Reading the interface between a nanobody and a prophage protein

The surface this nanobody covers on its target, a prophage protein, combines a helical face, the edge of a beta strand and nearby loops, including the target's C-terminal tail. The binder meets it mainly through its CDR3 loop, with help from CDR1 and CDR2.

Target sequence: MKDLTLKFADRADFSAFMESIGYYDDESMQGDILIDVIGNVYKETGELTEDGEPVCVKEDGYFVNVRIINDAKKSSIFDKYAIVVEHQLRGWM

Starting binder: QVQLQESGGGLVQAGDSLRLSCAASGRGFRLYSMGWFRQAPGKEREFVAGITSIDGRTHYADFVKGRFTISRDNVKNTVYLQMNSLKPEDTAVYYCAATLSRIDLNREELYEYWGQGTQVTVSS

A model of the two together, with the target as the first chain:
Amino acid sequence: MKDLTLKFADRADFSAFMESIGYYDDESMQGDILIDVIGNVYKETGELTEDGEPVCVKEDGYFVNVRIINDAKKSSIFDKYAIVVEHQLRGWM
Amino acid sequence: QVQLQESGGGLVQAGDSLRLSCAASGRGFRLYSMGWFRQAPGKEREFVAGITSIDGRTHYADFVKGRFTISRDNVKNTVYLQMNSLKPEDTAVYYCAATLSRIDLNREELYEYWGQGTQVTVSS
Repeated sequence: MKDLTLKFADRADFSAFMESIGYYDDESMQGDILIDVIGNVYKETGELTEDGEPVCVKEDGYFVNVRIINDAKKSSIFDKYAIVVEHQLRGWM
Repeated sequence: QVQLQESGGGLVQAGDSLRLSCAASGRGFRLYSMGWFRQAPGKEREFVAGITSIDGRTHYADFVKGRFTISRDNVKNTVYLQMNSLKPEDTAVYYCAATLSRIDLNREELYEYWGQGTQVTVSS
């Protein structure tokens, strides 16, 4: 079992990739590769708005977590998008 | 891709119950977490309830306060919203939606597929 964090340019980039690998037509792949879309990630700048709310900026990228359950040969299809993170943006449940 | 169709809306009295259904067609219903959103006239669309794809965990907006229950039937490819103790402020168009997110079910921007909506009207 292997967990990856993927960074795409945007939702369209992610959608095109998933279509290109045939994910939605392949029940075996769907069972071997779990998807959790994180989407846009926002970080607080440390500044406040005039109303006292935290100012946030969108981090570059569209983020997706992937869990590969039983087929290590499938992980290389994600190499273009996989990033190294110190902590997962969020955990698998 | 998934196509979604809501049903079960209508006109009811305050205090009544109503059950909405969302039938999914297309591929991979089991991959998607499902959510219900609603939009009253002149207001922004808001999250009502969501249910995850794998383990069926549920999430509810605070205004629900135990009155609504979301459920799913992966054999029938259908999601339900049981609405009890309805109030006039529950009057809205209710939308079913699907996402590949497993956690942030209240983030509208993560939902890729949407139904056309079903009207719920609650009179006093």

Residues are numbered sequentially along each chain, not by an antibody scheme. Every structure and binding change here comes from a computer model, not from measurement. Each design adds mutations to the current lead, which at first is the starting binder.

Q: Should I worry about S to W at position 101 together with R to N at position 102?

A: Yes, binding is predicted to worsen sharply. In CDR3, S101 hydrogen-bonds to target R90 and the backbone of V37, while R102 lies against target D36 and W92. The mutant cannot be placed reliably. Losing R102's long side chain or adding tryptophan's bulk could be responsible.

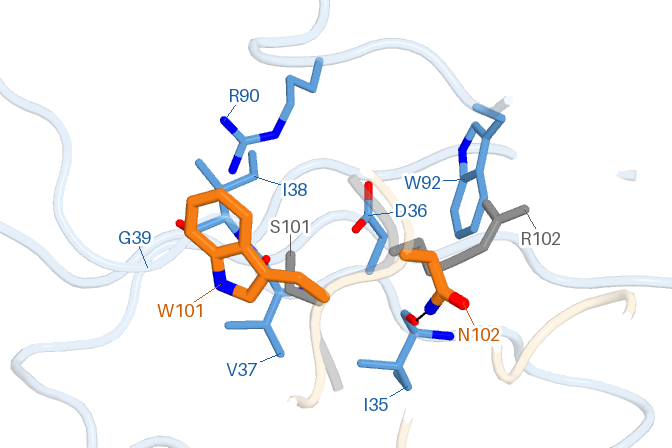
S to W at position 101 and R to N at position 102 near target D36, V37, R90 and W92, with old side chains gray, new ones orange and target residues blue. In every panel, a dashed line is a polar contact in that particular model; the description keeps to bonds found in a majority of the models.

Q: Where does a design with I to N at position 54 and L to F at position 100 land relative to the current lead?

A: Below it in predicted binding. I54 in CDR2 rests on target L34, and L100 in CDR3 nestles against target F14, I35 and V37. The new pose is uncertain, but asparagine is a polar substitute at a greasy contact, and phenylalanine may fit leucine's space poorly.

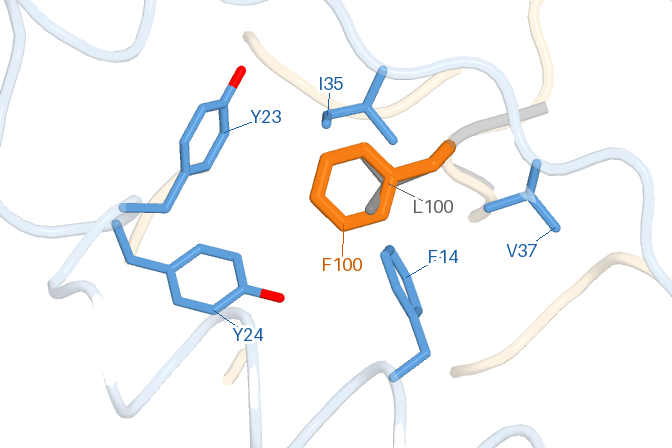
L to F at position 100 with target F14, Y23, Y24, I35 and V37.

Q: What's the binding verdict on L to Y at position 100 plus E to K at position 112?

A: Unfavorable: much weaker predicted binding, with no dependable pose. Tyrosine brings a ring and a hydroxyl to L100's hydrophobic site. E112 in CDR3 only grazes target R11 and S15, but lysine would put a positive charge near that arginine. Either mutation may hurt.

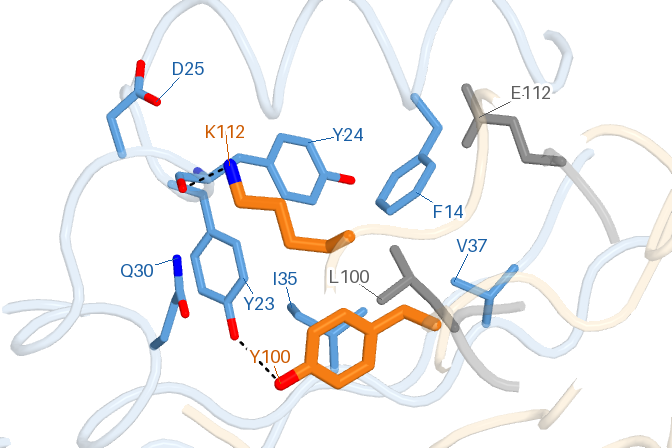
L to Y at position 100 and E to K at position 112 with target F14, Y24, I35 and V37.

Q: If S to F at position 101 went into the binder, would the complex be more or less stable?

A: About equally stable, the model suggests. F101 gives up serine's hydrogen bonds and settles against target F14, Y23, Y24, I35 and V37. The pose shifts: R102 gains backbone bonds to target I35 and V37, while L100 leaves target F14 and R27 loses its salt bridge to target D25. The gains and losses seem to cancel, so the lead stays.

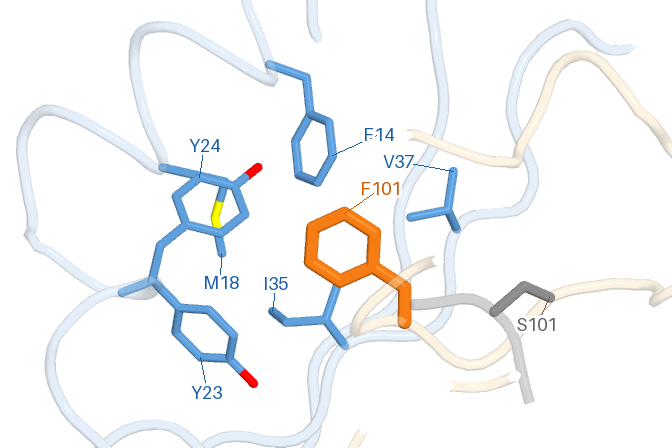
S to F at position 101, with the old binder laid onto the new pose, beside target F14, Y23, Y24, I35 and V37.

Q: Compared with the current lead, does Y to D at position 111 improve binding?

A: No, predicted binding declines, and the model finds no clear placement. Y111 in CDR3 only brushes target R11, so its contacts do not explain the result. The ring may help support the loop's shape.

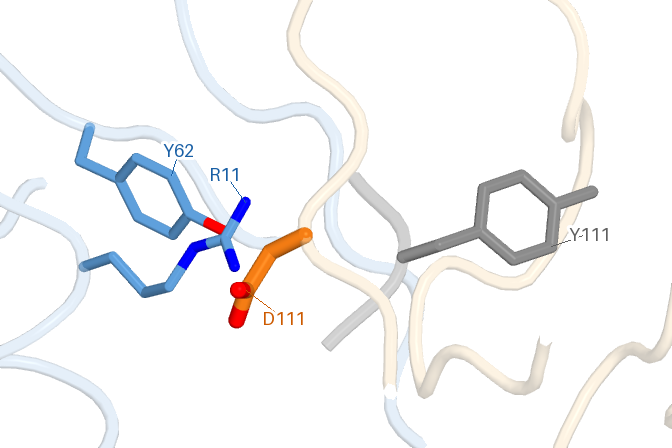
Y to D at position 111, with the variant laid onto the earlier pose, near target R11 and Y62.

Q: Tighter, looser or the same with I to N at position 54, L to F at position 100 and D to P at position 104?

A: Looser, by prediction, as with the first two mutations alone. The added proline removes the salt bridge from D104 in CDR3 to target R90 and constrains the backbone. With the pose unresolved, its own share is unclear.

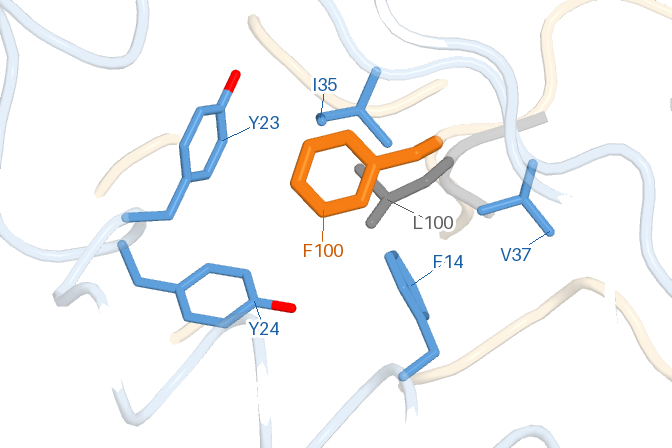
L to F at position 100 among target F14, Y23, Y24, I35 and V37.

Q: Is there cause for concern with I to M at position 54 and L to Y at position 100?

A: Yes, a large drop in binding is predicted, with no trustworthy pose. Methionine keeps the residue facing target L34 hydrophobic, which throws suspicion on tyrosine. Every design with a ring at 100 has fared poorly, though always alongside other mutations.

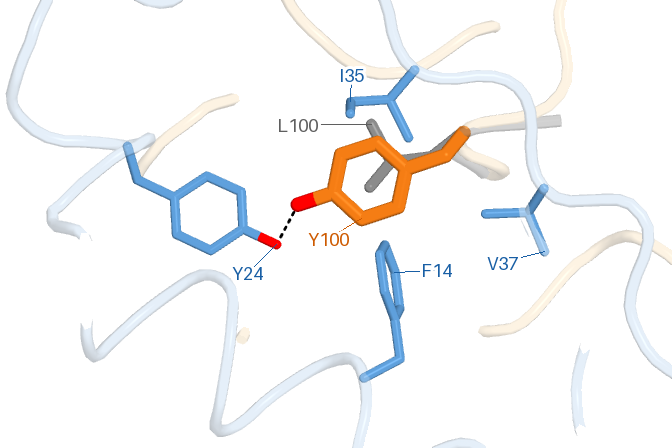
L to Y at position 100 beside target F14, Y24, I35 and V37.

Q: Where does L to F at position 110 place the binder against the current lead?

A: Below it in modelled binding. L110 in CDR3 lightly touches target R11, V37, I38 and G39. The mutant's placement is uncertain, so crowding by the larger, rigid ring is only a guess.

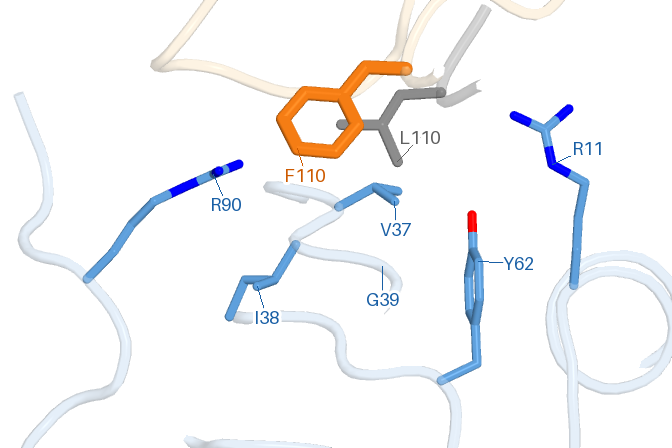
L to F at position 110 near target R11, V37, I38 and G39.

Q: What's the verdict on R to K at position 30, S to A at position 101 and E to D at position 109?

A: Favorable: stronger predicted binding, and this becomes the current lead. A101 trades serine's hydrogen bonds for a nonpolar contact with target V37. D109 in CDR3 keeps a backbone bond to target R11 and adds a hydrogen bond to target N40, perhaps because the shorter acid is better placed. Position 30 in CDR1 has no lasting contact before or after. No single mutation can take the credit.

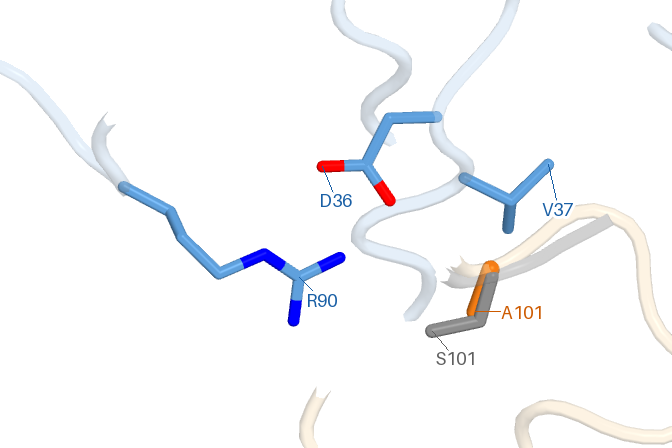
S to A at position 101 with target D36, V37 and R90.

Q: Would R to P at position 27 make the complex more or less stable?

A: Less stable, the model predicts. In the current lead, R27 in CDR1 forms salt bridges with target E19 and D25 and leans on target Y24. Proline keeps only the Y24 contact. Losing the positive charge at this acidic patch is the likely cost, though proline also stiffens the loop.

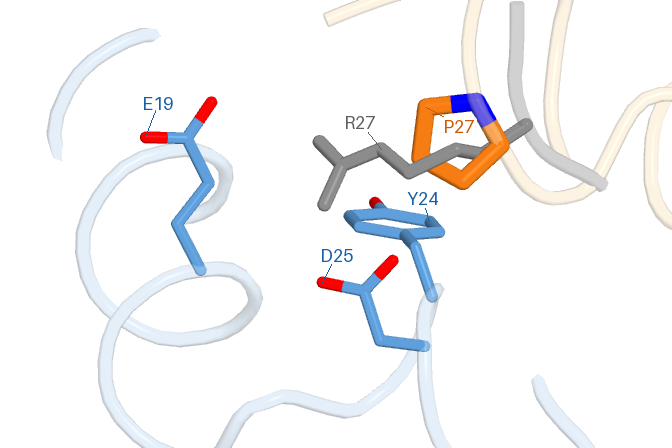
R to P at position 27 with target E19, Y24 and D25.

Q: Does binding improve over the current lead with D to P at position 104 and D to Y at position 109?

A: No, it is predicted to fall steeply, leaving no convincing pose. Two acids go at once: D104, which pairs with target R90, and D109, which bonds to target R11 and N40. The binder probably matches this arginine-bearing surface less well without them.

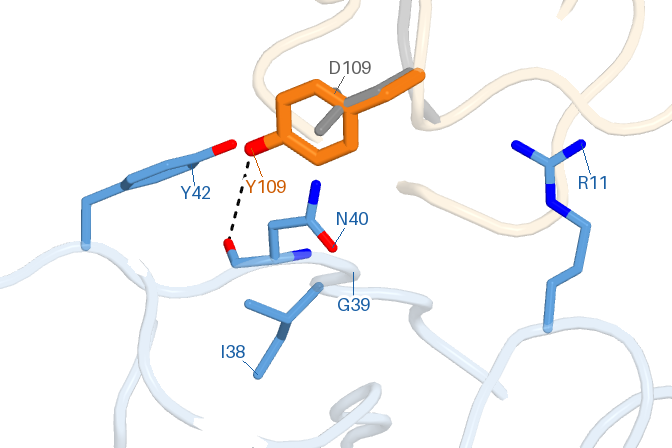
D to Y at position 109 near target R11, G39, N40 and Y42.

Q: Tighter, looser or the same for L to A at position 100 with E to D at position 112?

A: Looser in the model. A100 keeps its backbone bond and contact with target V37 but no longer reaches target F14, Y24 or I35. D112 gains a salt bridge to target R11 and loses E112's hydrogen bond to target S15. The new charge pair apparently cannot make up for the lost contacts.

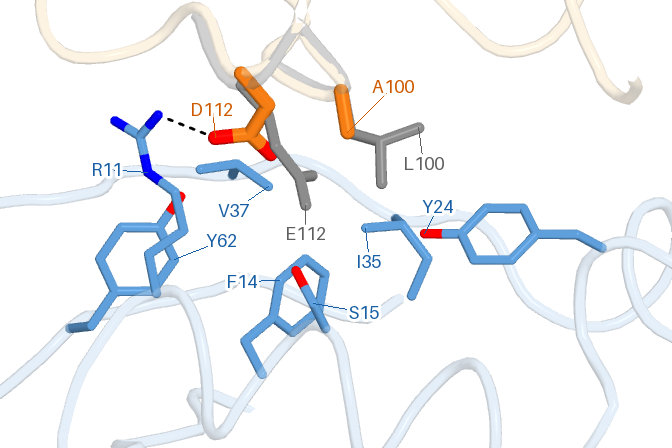
L to A at position 100 and E to D at position 112 with target R11, F14, S15, Y24, I35 and V37.

Q: Should R to Q at position 107 and D to M at position 109 worry me?

A: Yes, binding is expected to weaken. R107 in CDR3 hydrogen-bonds to the backbone of target I38 and N40, whereas Q107 makes no steady contact. M109 touches target N40 without aspartate's hydrogen bonds, and L100 loses its backbone bond to target V37. These losses seem to outweigh any relief from removing a positive charge near target R90.

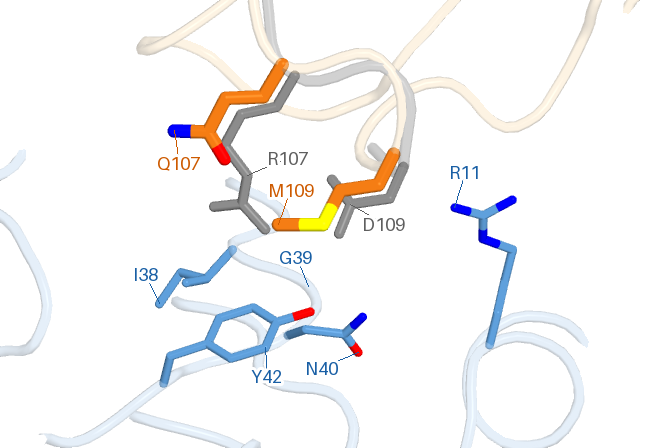
R to Q at position 107 and D to M at position 109 with target R11, I38, G39 and N40.

Q: Where does E to L at position 112 land relative to the current lead?

A: Above it in predicted binding, so it is carried forward. L112 gives up the hydrogen bond to target S15, stays against target R11 and reaches target F14. Elsewhere, binder Q1 engages target E19 and binder Y32 meets target Y24, while L100's packing on target V37 and D109's bond to target N40 lapse. Leucine plausibly suits the aromatic ring and arginine's nonpolar stem better than a charged group does.

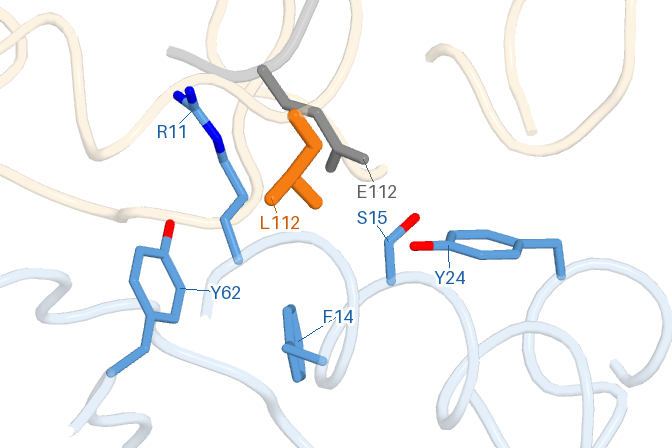
E to L at position 112 with target R11, F14 and S15.

Q: What's the binding verdict on R to Y at position 27 with A to N at position 101?

A: Unfavorable: far weaker predicted binding, and no settled pose. Tyrosine cannot replace R27's salt bridges to target E19 and D25, which fits the proline result. Asparagine also puts a larger polar group against target V37, so the blame may be shared.

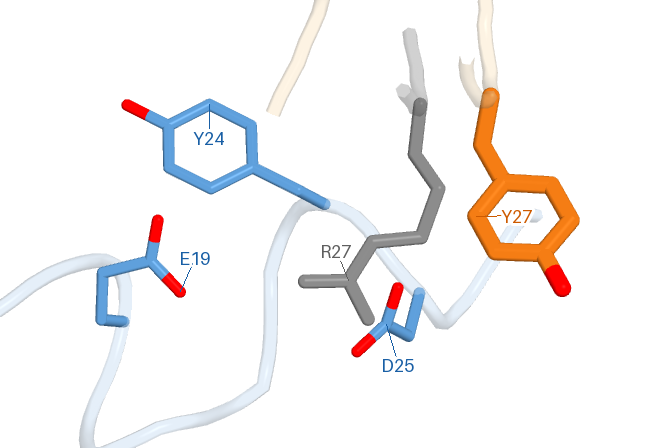
R to Y at position 27 beside target E19, Y24 and D25.

Q: Is the complex more or less stable with L to Y at position 31, L to E at position 100 and E to T at position 108?

A: Much less stable, by prediction. In CDR1, Y31 keeps leucine's contacts with target Y23, Y24 and Q30 and adds I35, while binder K30 gains a salt bridge to target E27. However, E100 loses target F14, Y24 and I35, and T108 in CDR3 loses a backbone bond to target R11. The recent Q1 and Y32 contacts vanish too. A charge at the hydrophobic site is the likeliest culprit, though it is not tested alone.

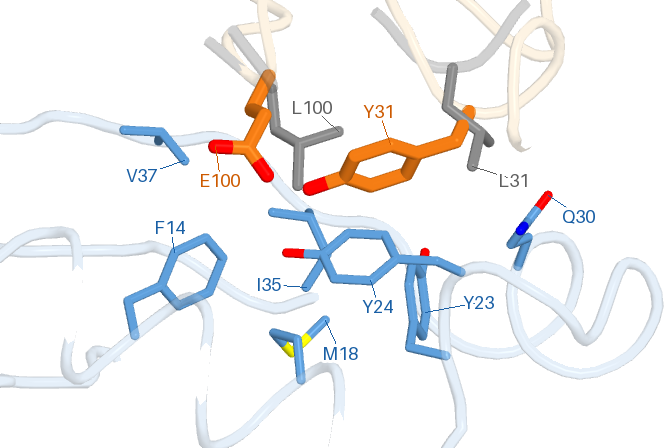
L to Y at position 31 and L to E at position 100 with target F14, Y23, Y24, Q30, I35 and V37.

Q: Against the current lead, do A to S at position 101 and I to Y at position 103 improve binding?

A: Yes, predicted binding improves, and both are kept. S101 regains its hydrogen bond to the backbone of target V37 while still touching that residue. In CDR3, I103 contacts only target R90, whereas Y103 also reaches target D36 and M93 and hydrogen-bonds to M93's backbone. A broad ring with a polar tip seems suited to this tail, though serine may contribute. A few contacts fade, including R27's with target Y24.

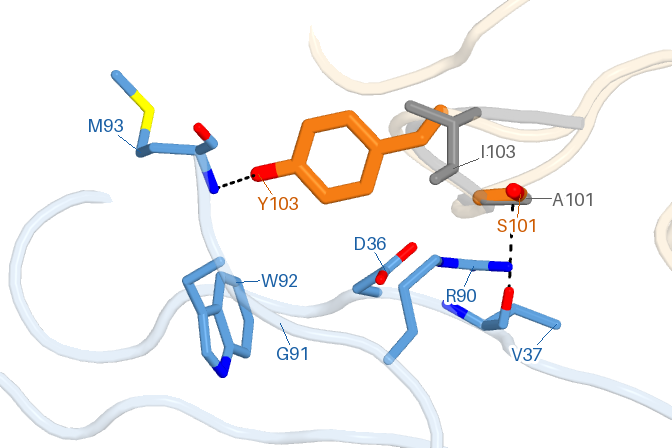
A to S at position 101 and I to Y at position 103 with target D36, V37, R90 and M93.

This last design is the best overall, with a confidently modelled interface and far stronger predicted binding than the start. It carries R to K at position 30, I to Y at position 103, E to D at position 109 and L in place of E at position 112, with 101 back to serine.

Final binder: QVQLQESGGGLVQAGDSLRLSCAASGRGFKLYSMGWFRQAPGKEREFVAGITSIDGRTHYADFVKGRFTISRDNVKNTVYLQMNSLKPEDTAVYYCAATLSRYDLNREDLYLYWGQGTQVTVSS

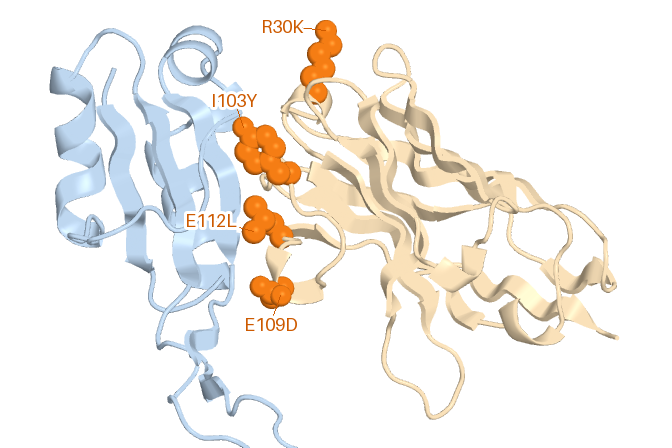
The whole final complex, with the target pale blue, the binder pale orange and side chains that differ from the start as orange spheres.

The predictions favor a hydrophobic center with polar anchors around it. Leucine at binder position 100 covers target F14, Y24 and I35 and pairs its backbone with V37, while leucine at 112 meets target R11 and F14. Binder L31 and Y32 extend the cover over target Y24. Serine or alanine suits 101, where phenylalanine shifts the pose for no gain.

Around that center, the favored designs have arginine at 27 for target D25, arginine at 102 along target D36 and W92, tyrosine at 103 against the tail, aspartate at 104 for target R90, and arginine at 107 and aspartate at 109 near target N40. Many of these preferences rest on combined mutations. The predictions argue against rings, alanine or an acid at 100, removing the charged anchors, and putting phenylalanine at 110 or aspartate at 111, even though those two positions start with only light contact.